User: The target is a winged helix-turn-helix domain-containing protein from Bacteroidota.

Target sequence: MNKKSIGTNAGIIWNLLNNNQRWNIKQLCKNSGLSEKEVYSAIGWLARENKIEIEKSSDGDEDFYLVIEYYF

Starting antibody Fv, with heavy (H:) and light (L:) chains each numbered sequentially: VH: EVQLVESGAEVKKPGSSVKVSCMASGGNFNNLGISWVRQAPGQGLEWMGGIILIVDLINYAQKFQGRVTITADASTSTVYMELSSLRSEDTAVYYCARIQQYYSQGGSGSILDVWGQGTTVTVSS VL: QSALTQPASLSGSPGQSITISCSGSSSDTLDYTIVSWYQQHPGKAPKLIIYDDKKASSGVSDRLSGSKSGTTASLTISGLQAEDEADYYCSSNEPNSSRVFGGGTKLTVL

Backbone model:
Amino acid sequence: MNKKSIGTNAGIIWNLLNNNQRWNIKQLCKNSGLSEKEVYSAIGWLARENKIEIEKSSDGDEDFYLVIEYYF
Amino acid sequence: EVQLVESGAEVKKPGSSVKVSCMASGGNFNNLGISWVRQAPGQGLEWMGGIILIVDLINYAQKFQGRVTITADASTSTVYMELSSLRSEDTAVYYCARIQQYYSQGGSGSILDVWGQGTTVTVSS
Amino acid sequence: QSALTQPASLSGSPGQSITISCSGSSSDTLDYTIVSWYQQHPGKAPKLIIYDDKKASSGVSDRLSGSKSGTTASLTISGLQAEDEADYYCSSNEPNSSRVFGGGTKLTVL
């Protein structure tokens, strides 16, 4: 796993979330075919870019969804 | 088809302000985004700031923070850029350009797909 | 904040191909953003010609193409013609959604 593959995986995770979906880590792994390590690294990339929100549910799981950002 | 028409050339003294207008036609003004880009003689393009009307967002380049103000008037379909405390190095052509958002799997960002003709501002004593 | 680096000038002979590079200041700046290219003839406003690998419109020559790999975006002009002589700028957004331009490349057709 390197910077290029993390960036590519970030695009995959972004596309899965792009339909106003809120998914947990299990759903992201299943629908991407990526390992949990690969998914979390991609989420880290998206979080640094401010493209994703991470929200803790009442049962302690994490849910992920996209931030809509406007560019100048 | 959107078109952008800017106000005419200005000659200004140091310390004064200039307000350049950018009138949009051929589209829905409430969906408009405008970036302001300047170009000093013989120099490159420099982003100054922009406005995105649908979400009421304004962003200024750090270099111009405190001196630039961008506003809009929906009744005249016009966006304005005002630069205060003018100096000789503010002599440039000032362009407005329409912002279009682009969201894709490979990346996100914007493009400047329609440009005004430019407004020459000359700052001299 | 990252800057975009372009060569200041390039030249080529009619019929040749040239490539104008646009590099971010860090390895991460271009992988997740789009890069757009603007052509400016003397005395004219800039014109969007390419964004990522797409032509801006059908009016843009098929001789122009864009690509991006890692931290570098490239504009390639094949079959170089006198009309291609212009200044070329790359541009992208920063993480804070602001915009930056490369320093520009003066292309001369000899």

Reply: All structures and binding outcomes here come from computational prediction, and none from experiment.

User: What does H:S35→D in CDR-H1 do?

Reply: It ranks about the same, so the starting design remains the baseline. That design has no reliable placement on the target, and the new aspartate only grazes the target's F72.

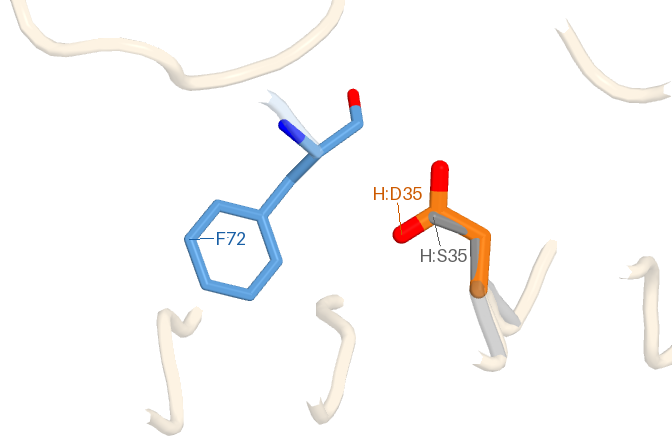
H:S35→D near F72, with the old side chain gray, the new one orange and target residues blue. Only one of the repeated predictions is pictured each time, with dashes for its possible hydrogen bonds; a bond that most other predictions lack is treated as absent in the text.

User: What about H:I51→L in CDR-H2 with H:Q105→K in CDR-H3?

Reply: Predicted affinity is essentially unchanged, and neither is kept. The leucine brushes F72 and the lysine lies against the target's W14, with no evident benefit.

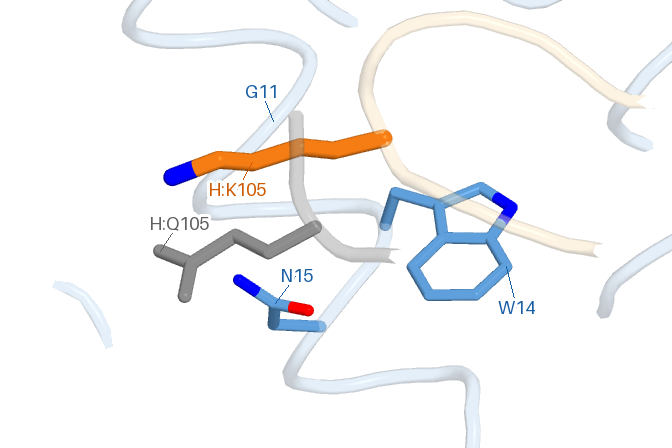
H:Q105→K with target G11, W14 and N15.

User: And H:I54→V in CDR-H2, H:Q105→G and L:T29→N in CDR-L1?

Reply: This variant ranks better and becomes the baseline. A defined pose emerges, with H:V54 against target Y70 and H:G105 skimming the helical residues G7, G11 and W45. L:N29 makes no consistent contact. Glycine may let CDR-H3 settle close to the helices, though no single substitution can be credited.

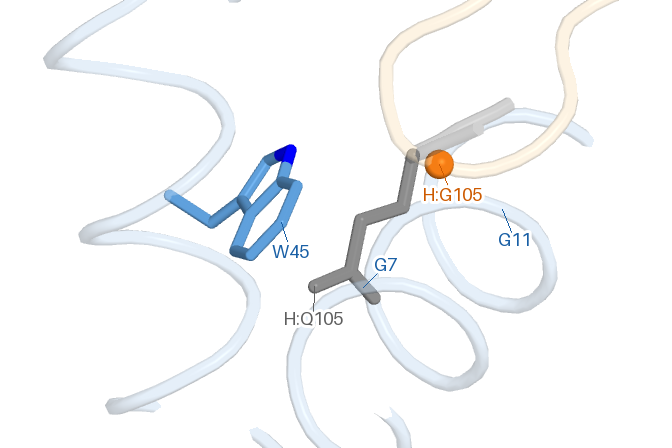
H:Q105→G with target G7, G11 and W45.

User: How does H:I99→R in CDR-H3 fare?

Reply: Predicted affinity is lower. Arginine keeps isoleucine's contact with F72 and adds a hydrogen bond to the Y71 backbone, while H:Q101 gains one to the E69 backbone. However, H:V54 leaves Y70 and L:R99 stops resting against F72. A long, charged side chain probably disturbs the fit around that ring.

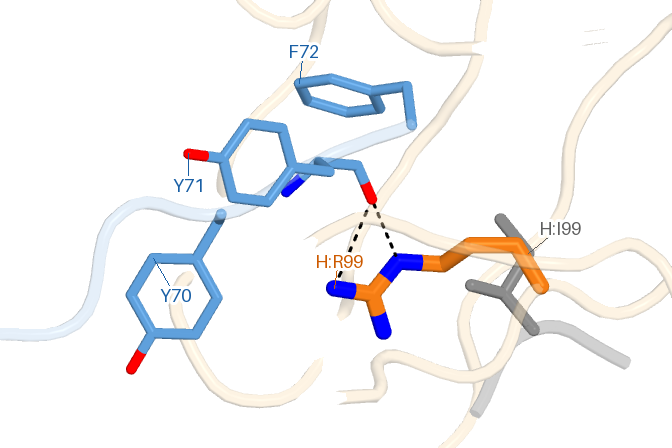
H:I99→R with target Y70, Y71 and F72.

User: What if H:V55→I in CDR-H2 joins H:G105→I and H:S108→T in CDR-H3?

Reply: The combination comes out behind in the prediction. Position H:55 still meets Y70, and H:I105 now presses on G11 and W14, but the pose shifts and H:Y103 loses A10 and G11. Threonine at H:108 keeps Y71 while giving up serine's hydrogen bond to K51. Either that loss or crowding at the helix could be responsible.

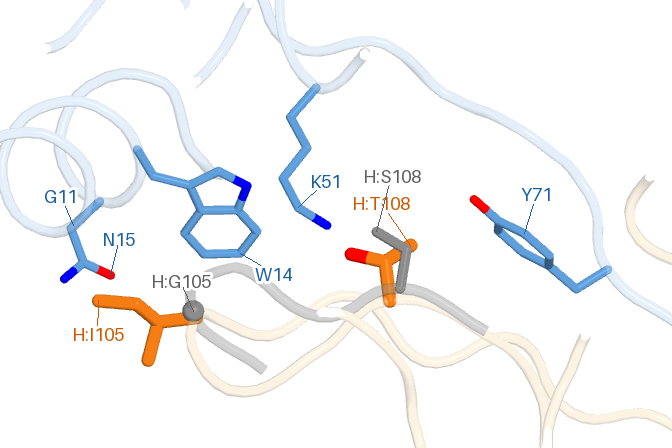
H:G105→I and H:S108→T with target G11, W14, K51 and Y71.

User: What about H:V55→A with L:N93→S in CDR-L3?

Reply: The predicted effect is positive, and both enter the baseline. Alanine still touches Y70, and serine keeps the hydrogen bond to the F72 backbone while releasing Y71. H:V54 trades Y70 for N19, H:Q101 reaches W14 and L:P95 meets E69, although L:S97 loses its Y71 contact and its backbone bond to F72. Smaller side chains may allow the loops to resettle.

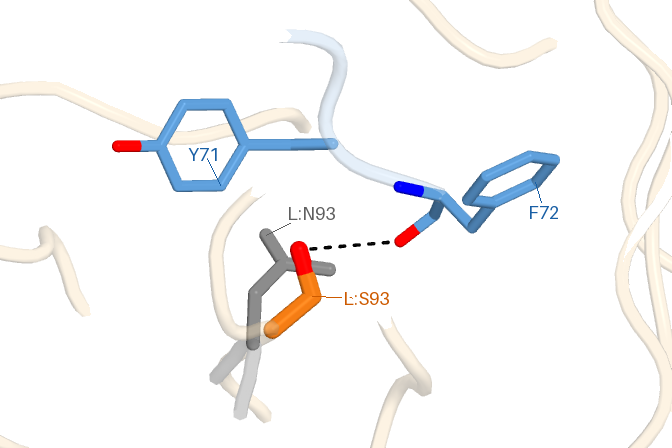
L:N93→S with target Y71 and F72.

User: And H:G105→L with H:S110→A, both in CDR-H3?

Reply: That pair ranks worse. Leucine leans on W14, while H:Q101 loses that residue and H:Y103 loses A10. Alanine stays against Y71 but lacks the hydroxyl with which serine can bond to the Y71 and F72 backbone. Both changes are plausible causes.

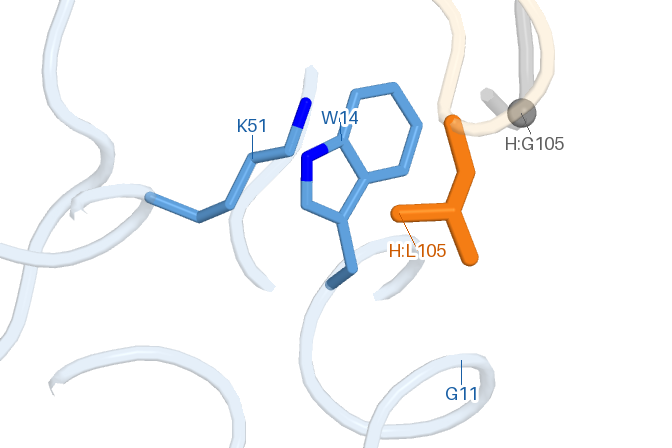
H:G105→L with target G11, W14 and K51.

User: What happens with H:I51→P and H:G105→F?

Reply: Predicted affinity is far lower. The original residues only lightly touch the target, H:I51 at F72 and H:G105 at G7, W45 and E49, yet the variant can no longer be placed reliably. Proline may distort CDR-H2, or phenylalanine may find no room by the helices.

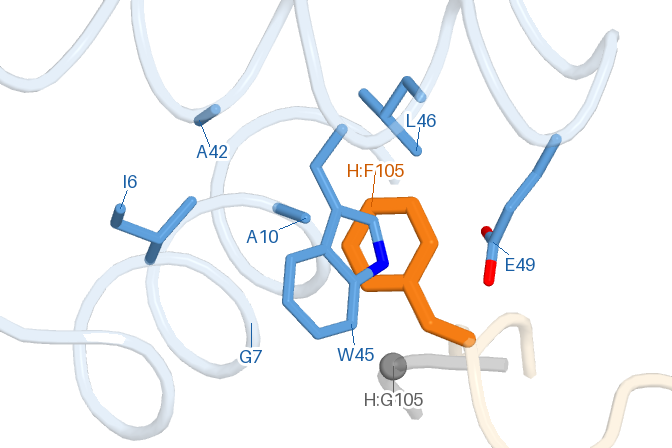
H:G105→F overlaid on the baseline pose, with target G7, A10, W45 and E49.

User: How about H:V54→D, H:G109→S in CDR-H3 and L:S97→P in CDR-L3?

Reply: This variant falls far behind in the prediction. The pose becomes uncertain, whereas the baseline has H:V54 against N19, H:G109 just reaching Y71 and L:S97 grazing Y70 and F72. A charge at a nonpolar contact or altered loop flexibility could explain it.

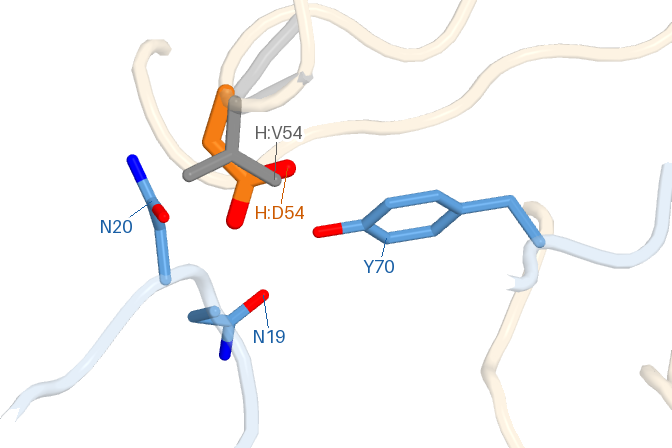
H:V54→D overlaid on the baseline pose, with target N19, N20 and Y70.

User: What does H:G109→F do alone?

Reply: The predicted effect is negative. The ring makes only the same marginal contact with Y71 as glycine, while H:Q101 loses W14 and H:Y103 loses K51. This suggests that glycine helps shape the loop for its neighbours.

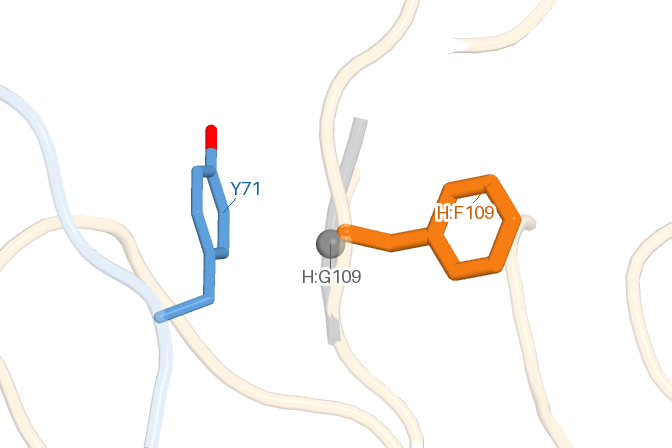
H:G109→F with target Y71.

User: And H:G109→L with L:P95→M and L:R99→N in CDR-L3?

Reply: Together they rank worse. Each keeps its predecessor's contacts: leucine faintly with Y71, methionine with E69 and Y71, and asparagine with F72. Elsewhere, H:S110 gains contact with F72 but loses its bond to the Y71 backbone, H:V54 leaves N19 and H:Q101 leaves W14. That last loss echoes H:G109→F, hinting again at loop shape.

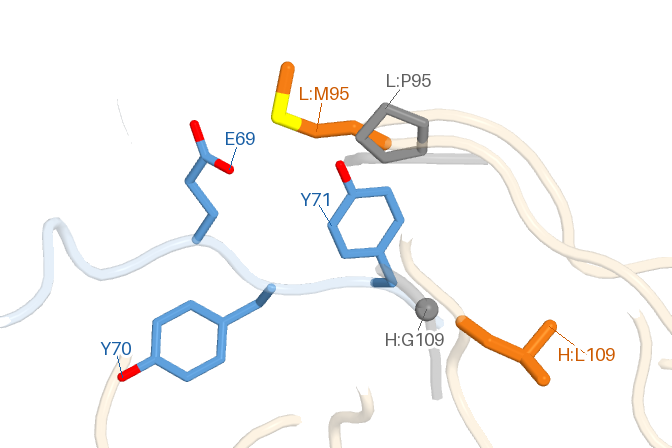
L:P95→M and H:G109→L with target E69, Y70 and Y71.

User: What about H:A55→I?

Reply: Predicted affinity is higher, making this the baseline. Isoleucine offers Y70 more nonpolar surface than alanine, H:V54 regains that ring, and H:L57 moves from Y70 to F72. The aromatic residues seem better enclosed. Isoleucine's earlier setback here may therefore reflect the accompanying substitutions or the different baseline.

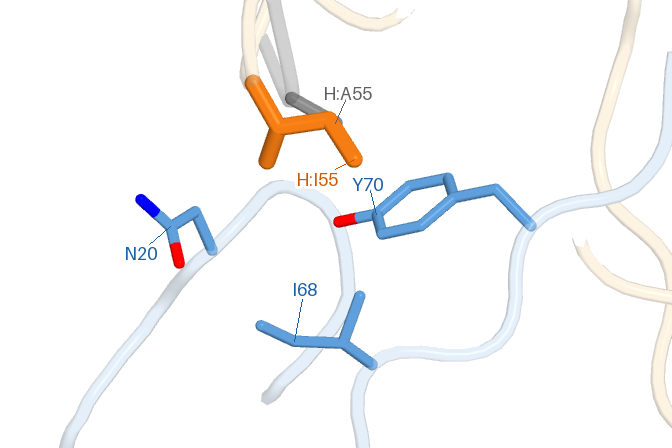
H:A55→I with target N20, I68 and Y70.

User: How does L:S97→R fare?

Reply: It comes out behind in the prediction. Serine grazes Y70 and F72, while arginine grazes only F72 and finds no charged partner. So small a contact change does not really explain the result.

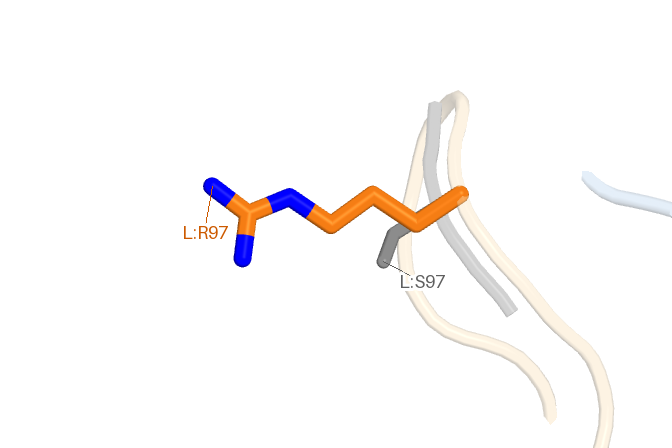
Close-up of L:S97→R.

User: And L:S93→R?

Reply: It ranks worse. Serine in this baseline touches Y71 and hydrogen-bonds to the F72 backbone, and arginine keeps only the Y71 contact. H:N31 and H:V54 also lose N19, and H:G106 loses its bond to E49. Arginine is probably too long for a bond that serine and asparagine both make.

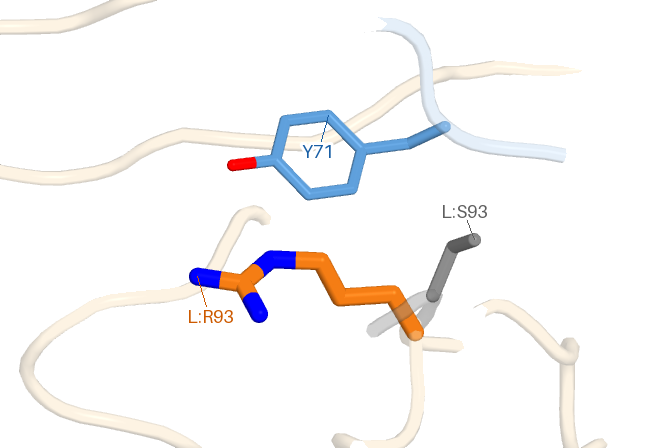
L:S93→R with target Y71.

User: What about H:L53→R in CDR-H2 with L:P95→K?

Reply: The pair comes out ahead in the prediction and is carried forward. Lysine keeps proline's contacts with E69 and Y71 and adds a salt bridge to E69, while L:D31 gains one to K51. Neither residue at H:53 consistently touches the target, so charge pairing is the likelier explanation, though lysine's effect is not isolated.

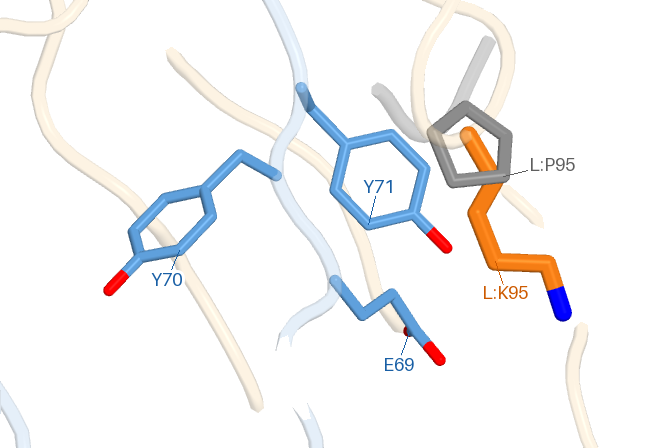
L:P95→K with target E69, Y70 and Y71.

User: What do H:V54→Y, H:S110→Y and L:L30→Y in CDR-L1 do?

Reply: The predicted effect is strongly negative. H:Y54 meets N20 in place of N19 and Y70. H:Y110 still touches Y71 but bonds to the backbone of E69 instead of Y71 and F72, and H:Q101 loses its Y70 contact and its Y71 bond. L:Y30 gives up leucine's faint contact with R48 and E49. The heavy-chain rings are probably too large for these sites.

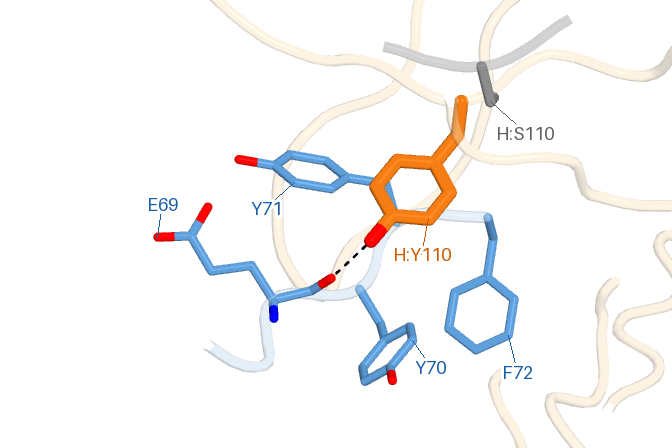
H:S110→Y with target E69, Y70, Y71 and F72.

User: Which design is best overall?

Reply: It is the one carrying H:L53→R, H:I54→V, H:V55→I, H:Q105→G, L:T29→N, L:N93→S and L:P95→K. It ranks far better than the start, with a moderately confident predicted interface.

Its sequence: VH: EVQLVESGAEVKKPGSSVKVSCMASGGNFNNLGISWVRQAPGQGLEWMGGIIRVIDLINYAQKFQGRVTITADASTSTVYMELSSLRSEDTAVYYCARIQQYYSGGGSGSILDVWGQGTTVTVSS VL: QSALTQPASLSGSPGQSITISCSGSSSDNLDYTIVSWYQQHPGKAPKLIIYDDKKASSGVSDRLSGSKSGTTASLTISGLQAEDEADYYCSSSEKNSSRVFGGGTKLTVL

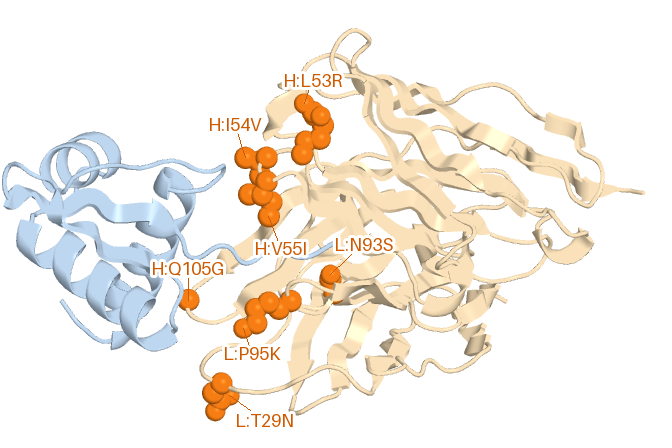
The final complex, with the target pale blue, the binder pale orange and side chains that differ from the start as orange spheres.

User: What does this target want from a binder?

Reply: The predictions favor a close fit around its terminal E69–F72 stretch. Aliphatic side chains at H:I52, H:V54, H:I55, H:L57 and H:I99, with framework H:W47, enclose Y70 and F72. Polar residues bond to the backbone of this stretch: the small serines H:S110 and L:S93, along with H:Q101, L:N96 and L:R99.

On the helical face, the aromatic H:Y103 spans A10, G11, W14 and L46 and hydrogen-bonds to W45 and E49. Glycines at H:105 and H:109 appear to keep that loop well seated. Opposite charges pair L:K95 with E69 and L:D31 with K51, which also bonds to H:S108.

The predictions disfavor arginine at H:99, L:93 and L:97, and phenylalanine at H:109. Evidence from combined substitutions also argues against bulk at H:105, aspartate or tyrosine at H:54, and replacing the serines at H:108 and H:110.